Engineer: The target is the DUF6950 domain-containing protein from Micavibrio aeruginosavorus.

Target sequence: MIHKLKNWPGAFASALSHAQSKPFIWGENDCCLFACNCILAITGVDLARTFRGYNTANEATAHIAGYGGLYELVSAICREHGMPEIPPRQARRGDPVLFEGGFGLTLGICVGDKIVAPGRNSLSSYGILKGLHAWRIE

Starting minibinder sequence: SLEFDQDLFDYLMEKAVDYAKKAKRNGKEEVFVKLMREMIKAAKKNGLDTTEGEKHFEEALKVVQ

Backbone model:
């Protein structure tokens, strides 16, 4: 069972600050790895352990397609780590949230009343009401 | 925001030919084409300008044919 570390708020804030200054880079700062990097900071568990190490959009696309889509990928990984699916409006700071981005389904992290995910050169934010699915980190 | 989404979409579509080349090497042509079509469809639905992205996709299609 995955759970938040004792000092997770500071670790989460540091992860967000780090990501805010990075360009979008497949295999380093893309929507999936950004979310997993935040969760790693919060819990000490790397949800991307089995697929980390790719460096191209094509490899990232192949991982998603292999599961049948982004929801299927995220749902499978969250289920494996005991992270129950919850309504997005119940998401808390640090919870992953799947939402409809400008060009498709996108994974982000809840920061309270907003979801954040990487843009080209900084984090982009979205209202929590755009959320479609979320998962709880205890 | 729509401006950030437009910027990221344009950036990713500029890489379409590179993605196509890697997909061809790995036998993932059909998956690549389906995903690019879905991204463009979603972009149009959400109000993004897909004109330049579609041009990049058309060039990418020549690579995977």
């Amino acid at each position: 069972m995955i759970h938040k570390l004792k000092n997770w708020p500071g670790a989460f804030a540091s992860a967000l600050s780090h990501a805010q200054s990075k360009p979008f880079i497949w295999g380093e700062n893309d929507c999936c790895l950004f979310a997993c990097n935040c969760i790693l900071a919060i819990t000490g568990v790397d949800l991307a352990r089995t697929f980390r190490g790719y460096n191209t959009a094509n490899e990232a696309t192949a991982h998603i397609a292999g599961y049948g889509g982004l929801y299927e990928l995220v749902s499978a990984i969250c289920r494996e780590h005991g992270m129950p699916e919850i309504p997005p409006r119940q998401a808390r700071r640090g919870d992953p949230v799947l939402f409809e981005g400008g060009f498709g389904l996108t994974l982000g992290i809840c920061v309270g009343d907003k979801i954040v995910a990487p843009g080209r050169n900084s984090l982009s934010s979205y209202g929590i009401l755009k959320g479609l699915h979320a998962w709880r980190i205890e | 925001s729509l401006e950030f989404d437009q910027d990221l979409f344009d950036y990713l579509m500029e890489k379409a030919v590179d993605y196509a080349k890697k997909a061809k090497r790995n036998g993932k042509e059909e998956v690549f084409v389906k995903l690019m079509r879905e991204m463009i469809k979603a972009a149009k639905k959400n109000g993004l300008d897909t004109t330049e992205g579609e041009k990049h996709f058309e060039e990418a299609l020549k690579v995977v044919q």

Analyst: The structures and binding changes are all computed, not measured, and reflect how a prediction model judges each variant's interface.

Engineer: The first trial pairs S1N, at the binder's N-terminus, with V31I in helix 2. What happens?

Analyst: The predicted effect is neutral, so the starting design remains the incumbent. Binder Ser1 only grazes target Ser124, Ser125 and Tyr126, whereas Asn1 hydrogen-bonds to the Ser125 backbone and rests against Tyr126. The longer Ile31 reaches target Thr61, where Val31 has no lasting contact. These added contacts bring no net gain.

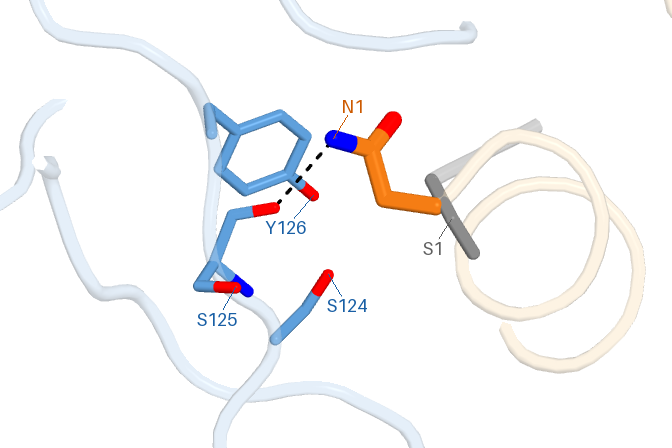
S1N beside target Ser124, Ser125 and Tyr126, with the old side chain in gray, the new one in orange and target residues in blue. Dashes in these pictures mark polar contacts in a single prediction; the description keeps to bonds found in a majority of the models.

Engineer: What about Y11E, in helix 1?

Analyst: The calculation strongly disfavors it. Binder Tyr11 lies against target Arg120, and with glutamate the binder can no longer be placed reliably. An acid might seem a natural partner for arginine, but the result suggests that the ring's broad surface matters more here.

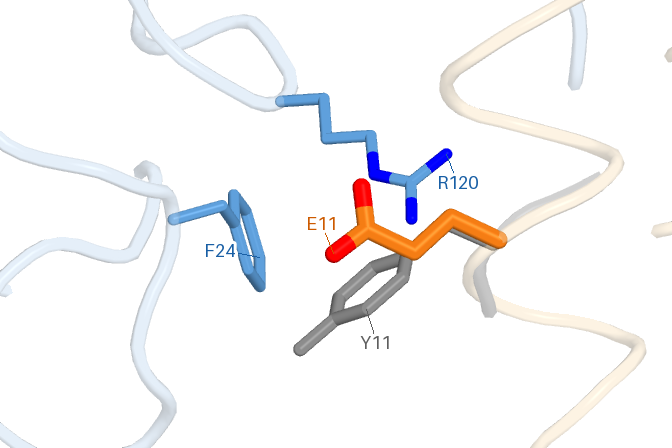
Y11E laid onto the earlier design's pose, with target Phe24 and Arg120.

Engineer: And A23H in helix 1 together with M39L in helix 2?

Analyst: The modelled interaction gets much weaker. In the incumbent, Ala23 brushes target Asn58 and Met39 presses on target Phe103, but the variant has no dependable binding pose. Histidine may crowd its site, or branched leucine may fit Phe103 less well than flexible methionine. Either could be responsible.

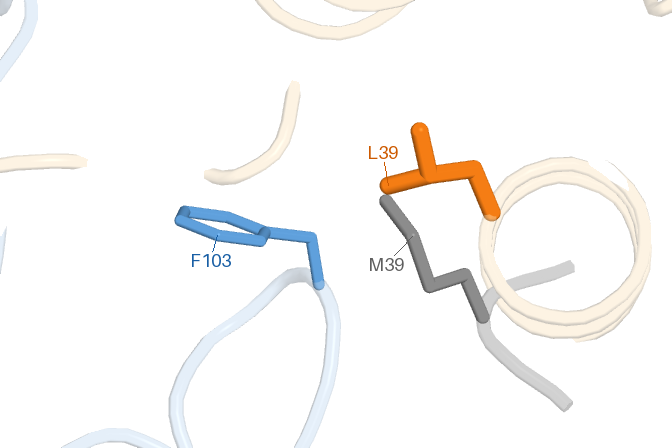
M39L with target Phe103.

Engineer: How does N26Y in helix 1 fare with L48F, in the loop after helix 2?

Analyst: The predicted effect is strongly negative. Binder Asn26 makes no consistent target contact, while Leu48 sits against target Gly102 and Phe103. With both aromatics present, the placement becomes uncertain. Phenylalanine could be too bulky for the leucine's space, though Tyr26 cannot be cleared of blame.

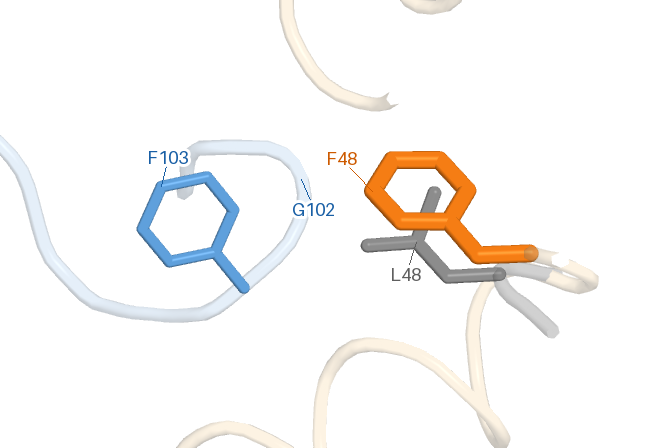
L48F with target Gly102 and Phe103.

Engineer: What does Y11D do?

Analyst: It is heavily disfavored by the calculation. As with glutamate, the tyrosine ring that covers target Arg120 is gone and no trustworthy pose emerges. Acids of both lengths fare badly, so opposite charge apparently cannot stand in for that packing.

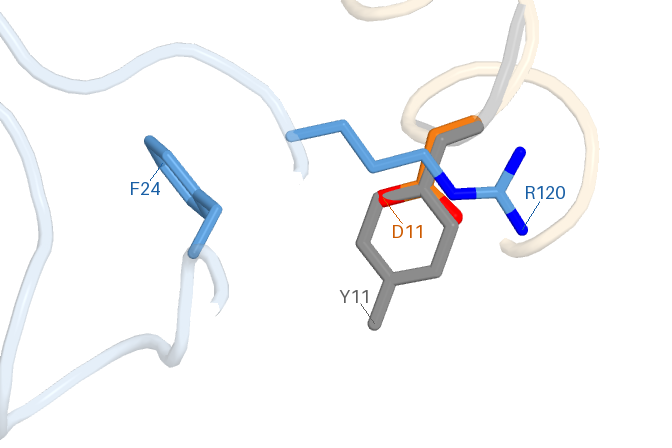
Y11D laid onto the earlier design's pose, with target Phe24 and Arg120.

Engineer: Suppose D7Q and A23H go in together, both in helix 1?

Analyst: The modelled interaction weakens sharply. Binder Asp7 lies against target Arg120 and forms a salt bridge that neutral glutamine cannot make, while histidine again replaces the small alanine near target Asn58. The variant's position on the target is unresolved. A23H is common to two such results, which makes it a suspect, but it has not been tried alone.

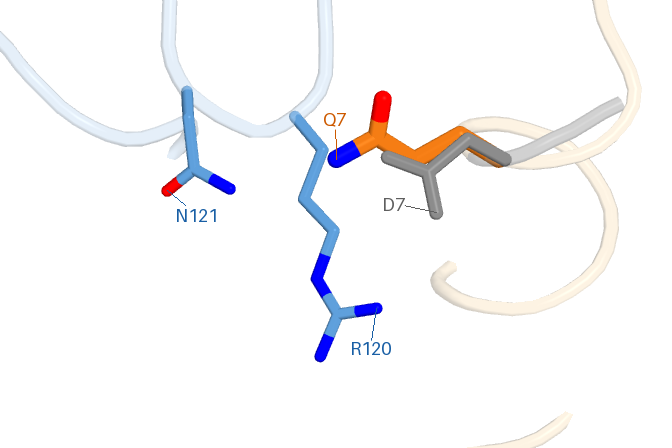
D7Q laid onto the earlier design's pose, with target Arg120 and Asn121.

Engineer: What comes of Y19D, also in helix 1?

Analyst: The calculation favors it, and it becomes the incumbent. Binder Tyr19 stacks against target Trp26 and hydrogen-bonds to it. Asp19 gives up both interactions and instead makes a backbone hydrogen bond with target Asn58. Perhaps the smaller residue lets this part of the helix settle better, although the contacts alone do not explain why the exchange pays.

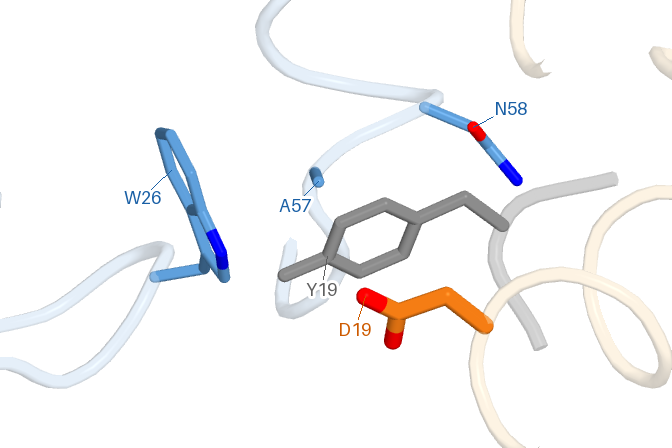
Y19D with target Trp26, Ala57 and Asn58.

Engineer: With Asp19 carried forward, what about A42Y in helix 2?

Analyst: Its predicted effect is negative, and large. Binder Ala42 tucks its methyl group against target Phe103, and with tyrosine there is no reliable pose. The ring plausibly disturbs a close fit between the helix and the target's loop.

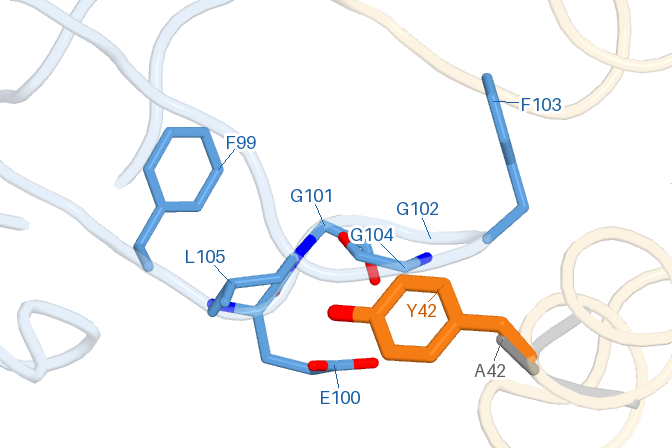
A42Y laid onto the earlier design's pose, with target residues Phe99 through Leu105, including Phe103.

Engineer: And the combination of Y11F and A42W?

Analyst: The modelled interaction gets weaker, so neither is kept. Binder Phe11 still lies on target Arg120. Trp42 touches target Glu100 and Gly104 as well as Phe103, and binder Lys45 gains a salt bridge to Glu100. Tryptophan thus finds a pose here, so size alone cannot explain the tyrosine result at 42. The cost could come from accommodating it or from losing the hydroxyl of Tyr11.

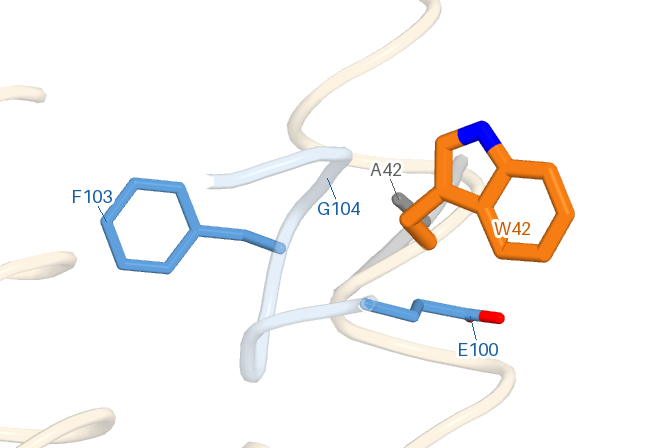
A42W with target Glu100, Phe103 and Gly104.

Engineer: What does S1N do by itself?

Analyst: The calculation is indifferent, and the incumbent stays. Binder Asn1 again turns a glancing approach into a hydrogen bond with the backbone of target Ser125 and packing against Tyr126. Chain ends are often mobile, which may be why these contacts count for little.

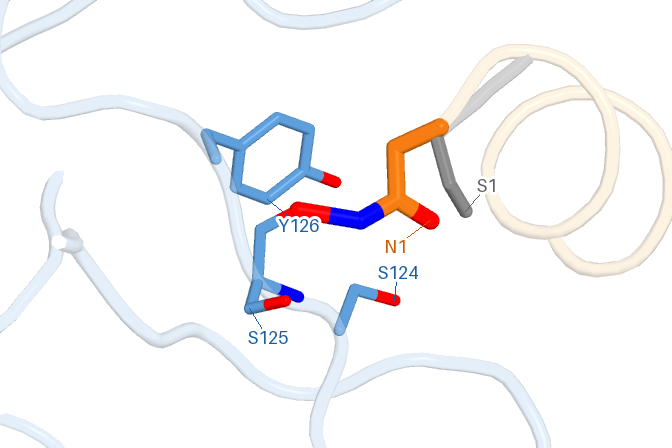
S1N with target Ser124, Ser125 and Tyr126.

Engineer: And S1N combined with F4A, in helix 1?

Analyst: The predicted effect is positive, and both substitutions join the incumbent. Binder Phe4 leans on target Ser124, which Ala4 hardly reaches, and this time Asn1 only skims target Ser125 and Tyr126. Since S1N alone is neutral on the same background, the gain points to F4A, at least alongside Asn1. A large hydrophobic ring may be a poor match for that small polar residue.

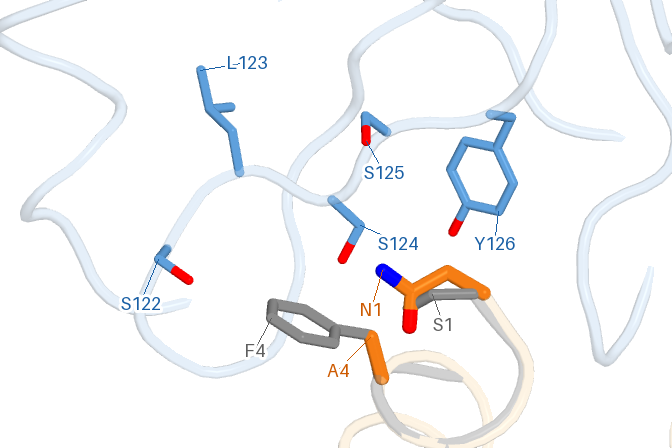
S1N and F4A with target Ser122, Leu123, Ser124, Ser125 and Tyr126.

Engineer: How does Y11W compare with that design?

Analyst: The modelled interaction is essentially unchanged, so tyrosine stays. Binder Trp11 covers target Arg120 as Tyr11 does. Aromatic faces pair well with arginine's flat, charged end, which fits tryptophan being tolerated where the acids are not.

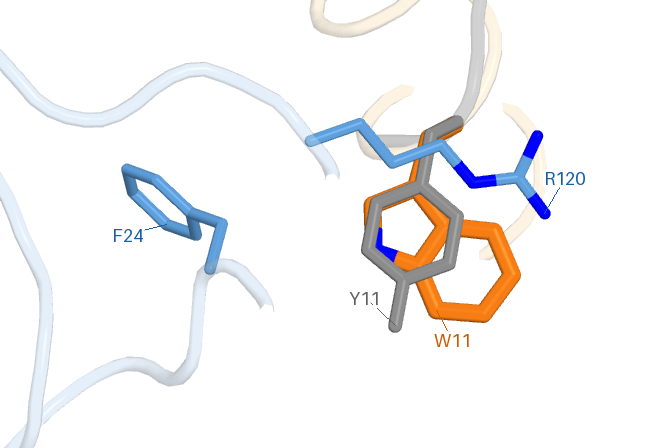
Y11W with target Phe24 and Arg120.

Engineer: What about D7N?

Analyst: It is neither favored nor disfavored by the calculation, and Asp7 is retained. Binder Asn7 loses the salt bridge to target Arg120 but still lies against it. The charge therefore seems dispensable. That adds to the suspicion of A23H in the D7Q pairing, though glutamine's extra length could also matter.

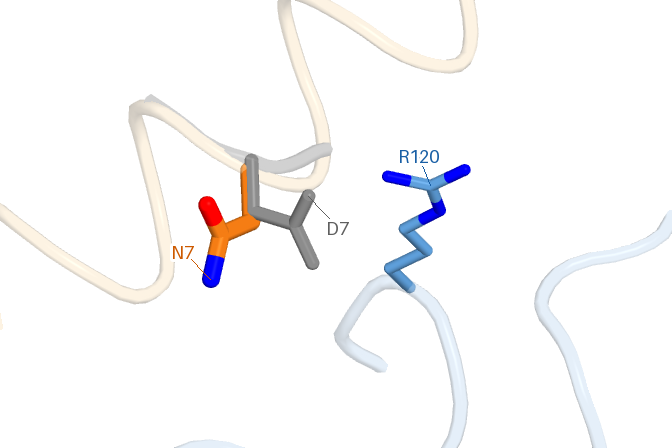
D7N with target Arg120.

Engineer: Does V63I, in helix 3, change anything?

Analyst: The predicted effect is negligible, and the incumbent stands. Neither valine nor isoleucine at this binder position keeps contact with the target, so little change is expected from one added carbon.

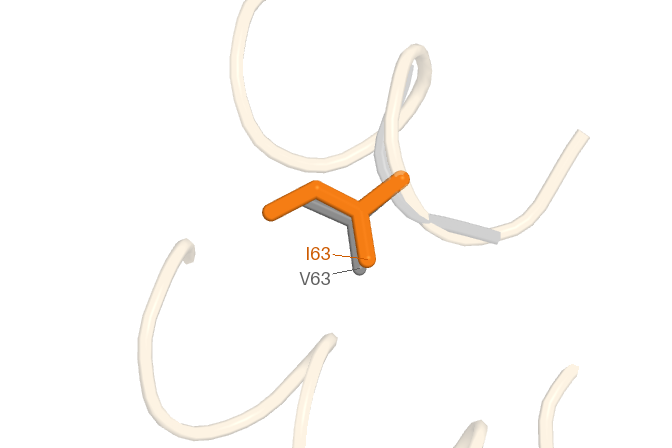
V63I, with no target residue close enough to be drawn.

Engineer: And L8M, in helix 1?

Analyst: The calculation disfavors it, so leucine stays. Binder Leu8 nestles among target Phe24, Phe103, Gly119 and Arg120. Met8 reaches the same residues, but binder Asp5 loses its packing on target Tyr126. Leucine's compact, branched shape probably seats the helix better than the longer methionine.

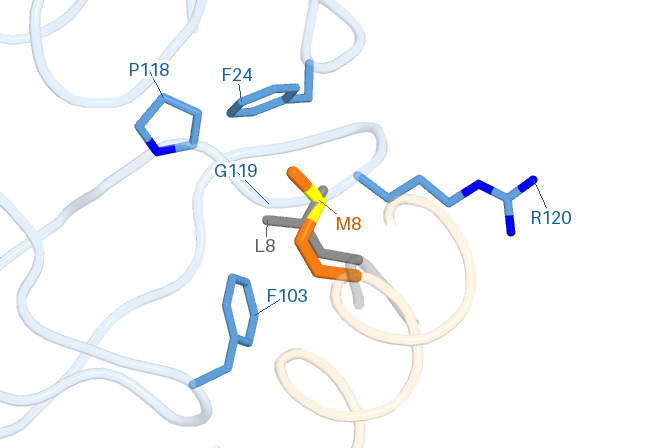
L8M with target Phe24, Phe103, Pro118, Gly119 and Arg120.

Engineer: What happens with K22Q in helix 1 and L35F in helix 2?

Analyst: The modelled interaction gets stronger, and the pair is carried forward. Binder Lys22 rests on target Thr56. Gln22 keeps that contact and also packs against and hydrogen-bonds to target Asn58, a natural pairing of amides. Binder Leu35 touches target Ala57 and Thr61, while Phe35 meets only Thr61. The new hydrogen bond is a plausible source of the gain, but neither substitution is tested separately.

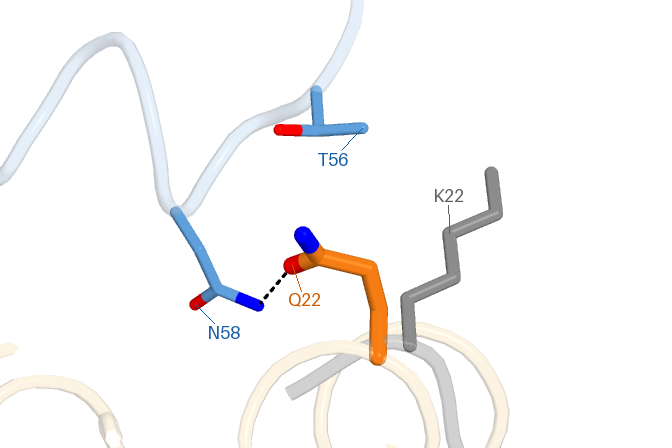
K22Q with target Thr56 and Asn58.

Engineer: Which design is best overall?

Analyst: The one carrying S1N, F4A, Y19D, K22Q and L35F. Its predicted interface is confident, and the calculation favors it over the start by a wide margin.

Final sequence: NLEADQDLFDYLMEKAVDDAKQAKRNGKEEVFVKFMREMIKAAKKNGLDTTEGEKHFEEALKVVQ

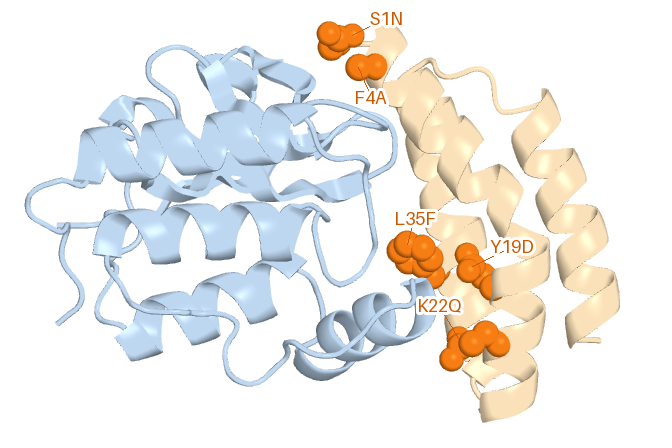
The whole final complex, with the target in pale blue, the binder in pale orange and the side chains that differ from the start as orange spheres.

Engineer: So what does this target want from a binder?

Analyst: The predictions favor a close hydrophobic fit around target Phe103, supplied by binder Leu8, Phe9, Leu12, Met39, Ala42, Ala43 and Leu48, with Leu12 also reaching target Phe24 and Trp26. Beside these, binder Asp5 hydrogen-bonds to target Gly102 and Tyr126, and binder Asn46 to target Glu100 and Gly101, though neither position is varied. At target Arg120, the calculation prefers tyrosine or tryptophan at binder position 11 and accepts aspartate or asparagine at 7. Toward target Asn58 and Thr61, it favors Asp19 and the Gln22 and Phe35 pair, and near target Ser124, a small Ala4 alongside Asn1.

The predictions argue against acids at binder position 11, methionine at 8 and tyrosine at 42. A23H, M39L, D7Q, N26Y, L48F, Y11F and A42W warrant caution, but are disfavored only as members of pairs. Extra contacts do not by themselves strengthen the modelled interaction, and removing an aromatic ring at 4 or 19 goes with a predicted gain.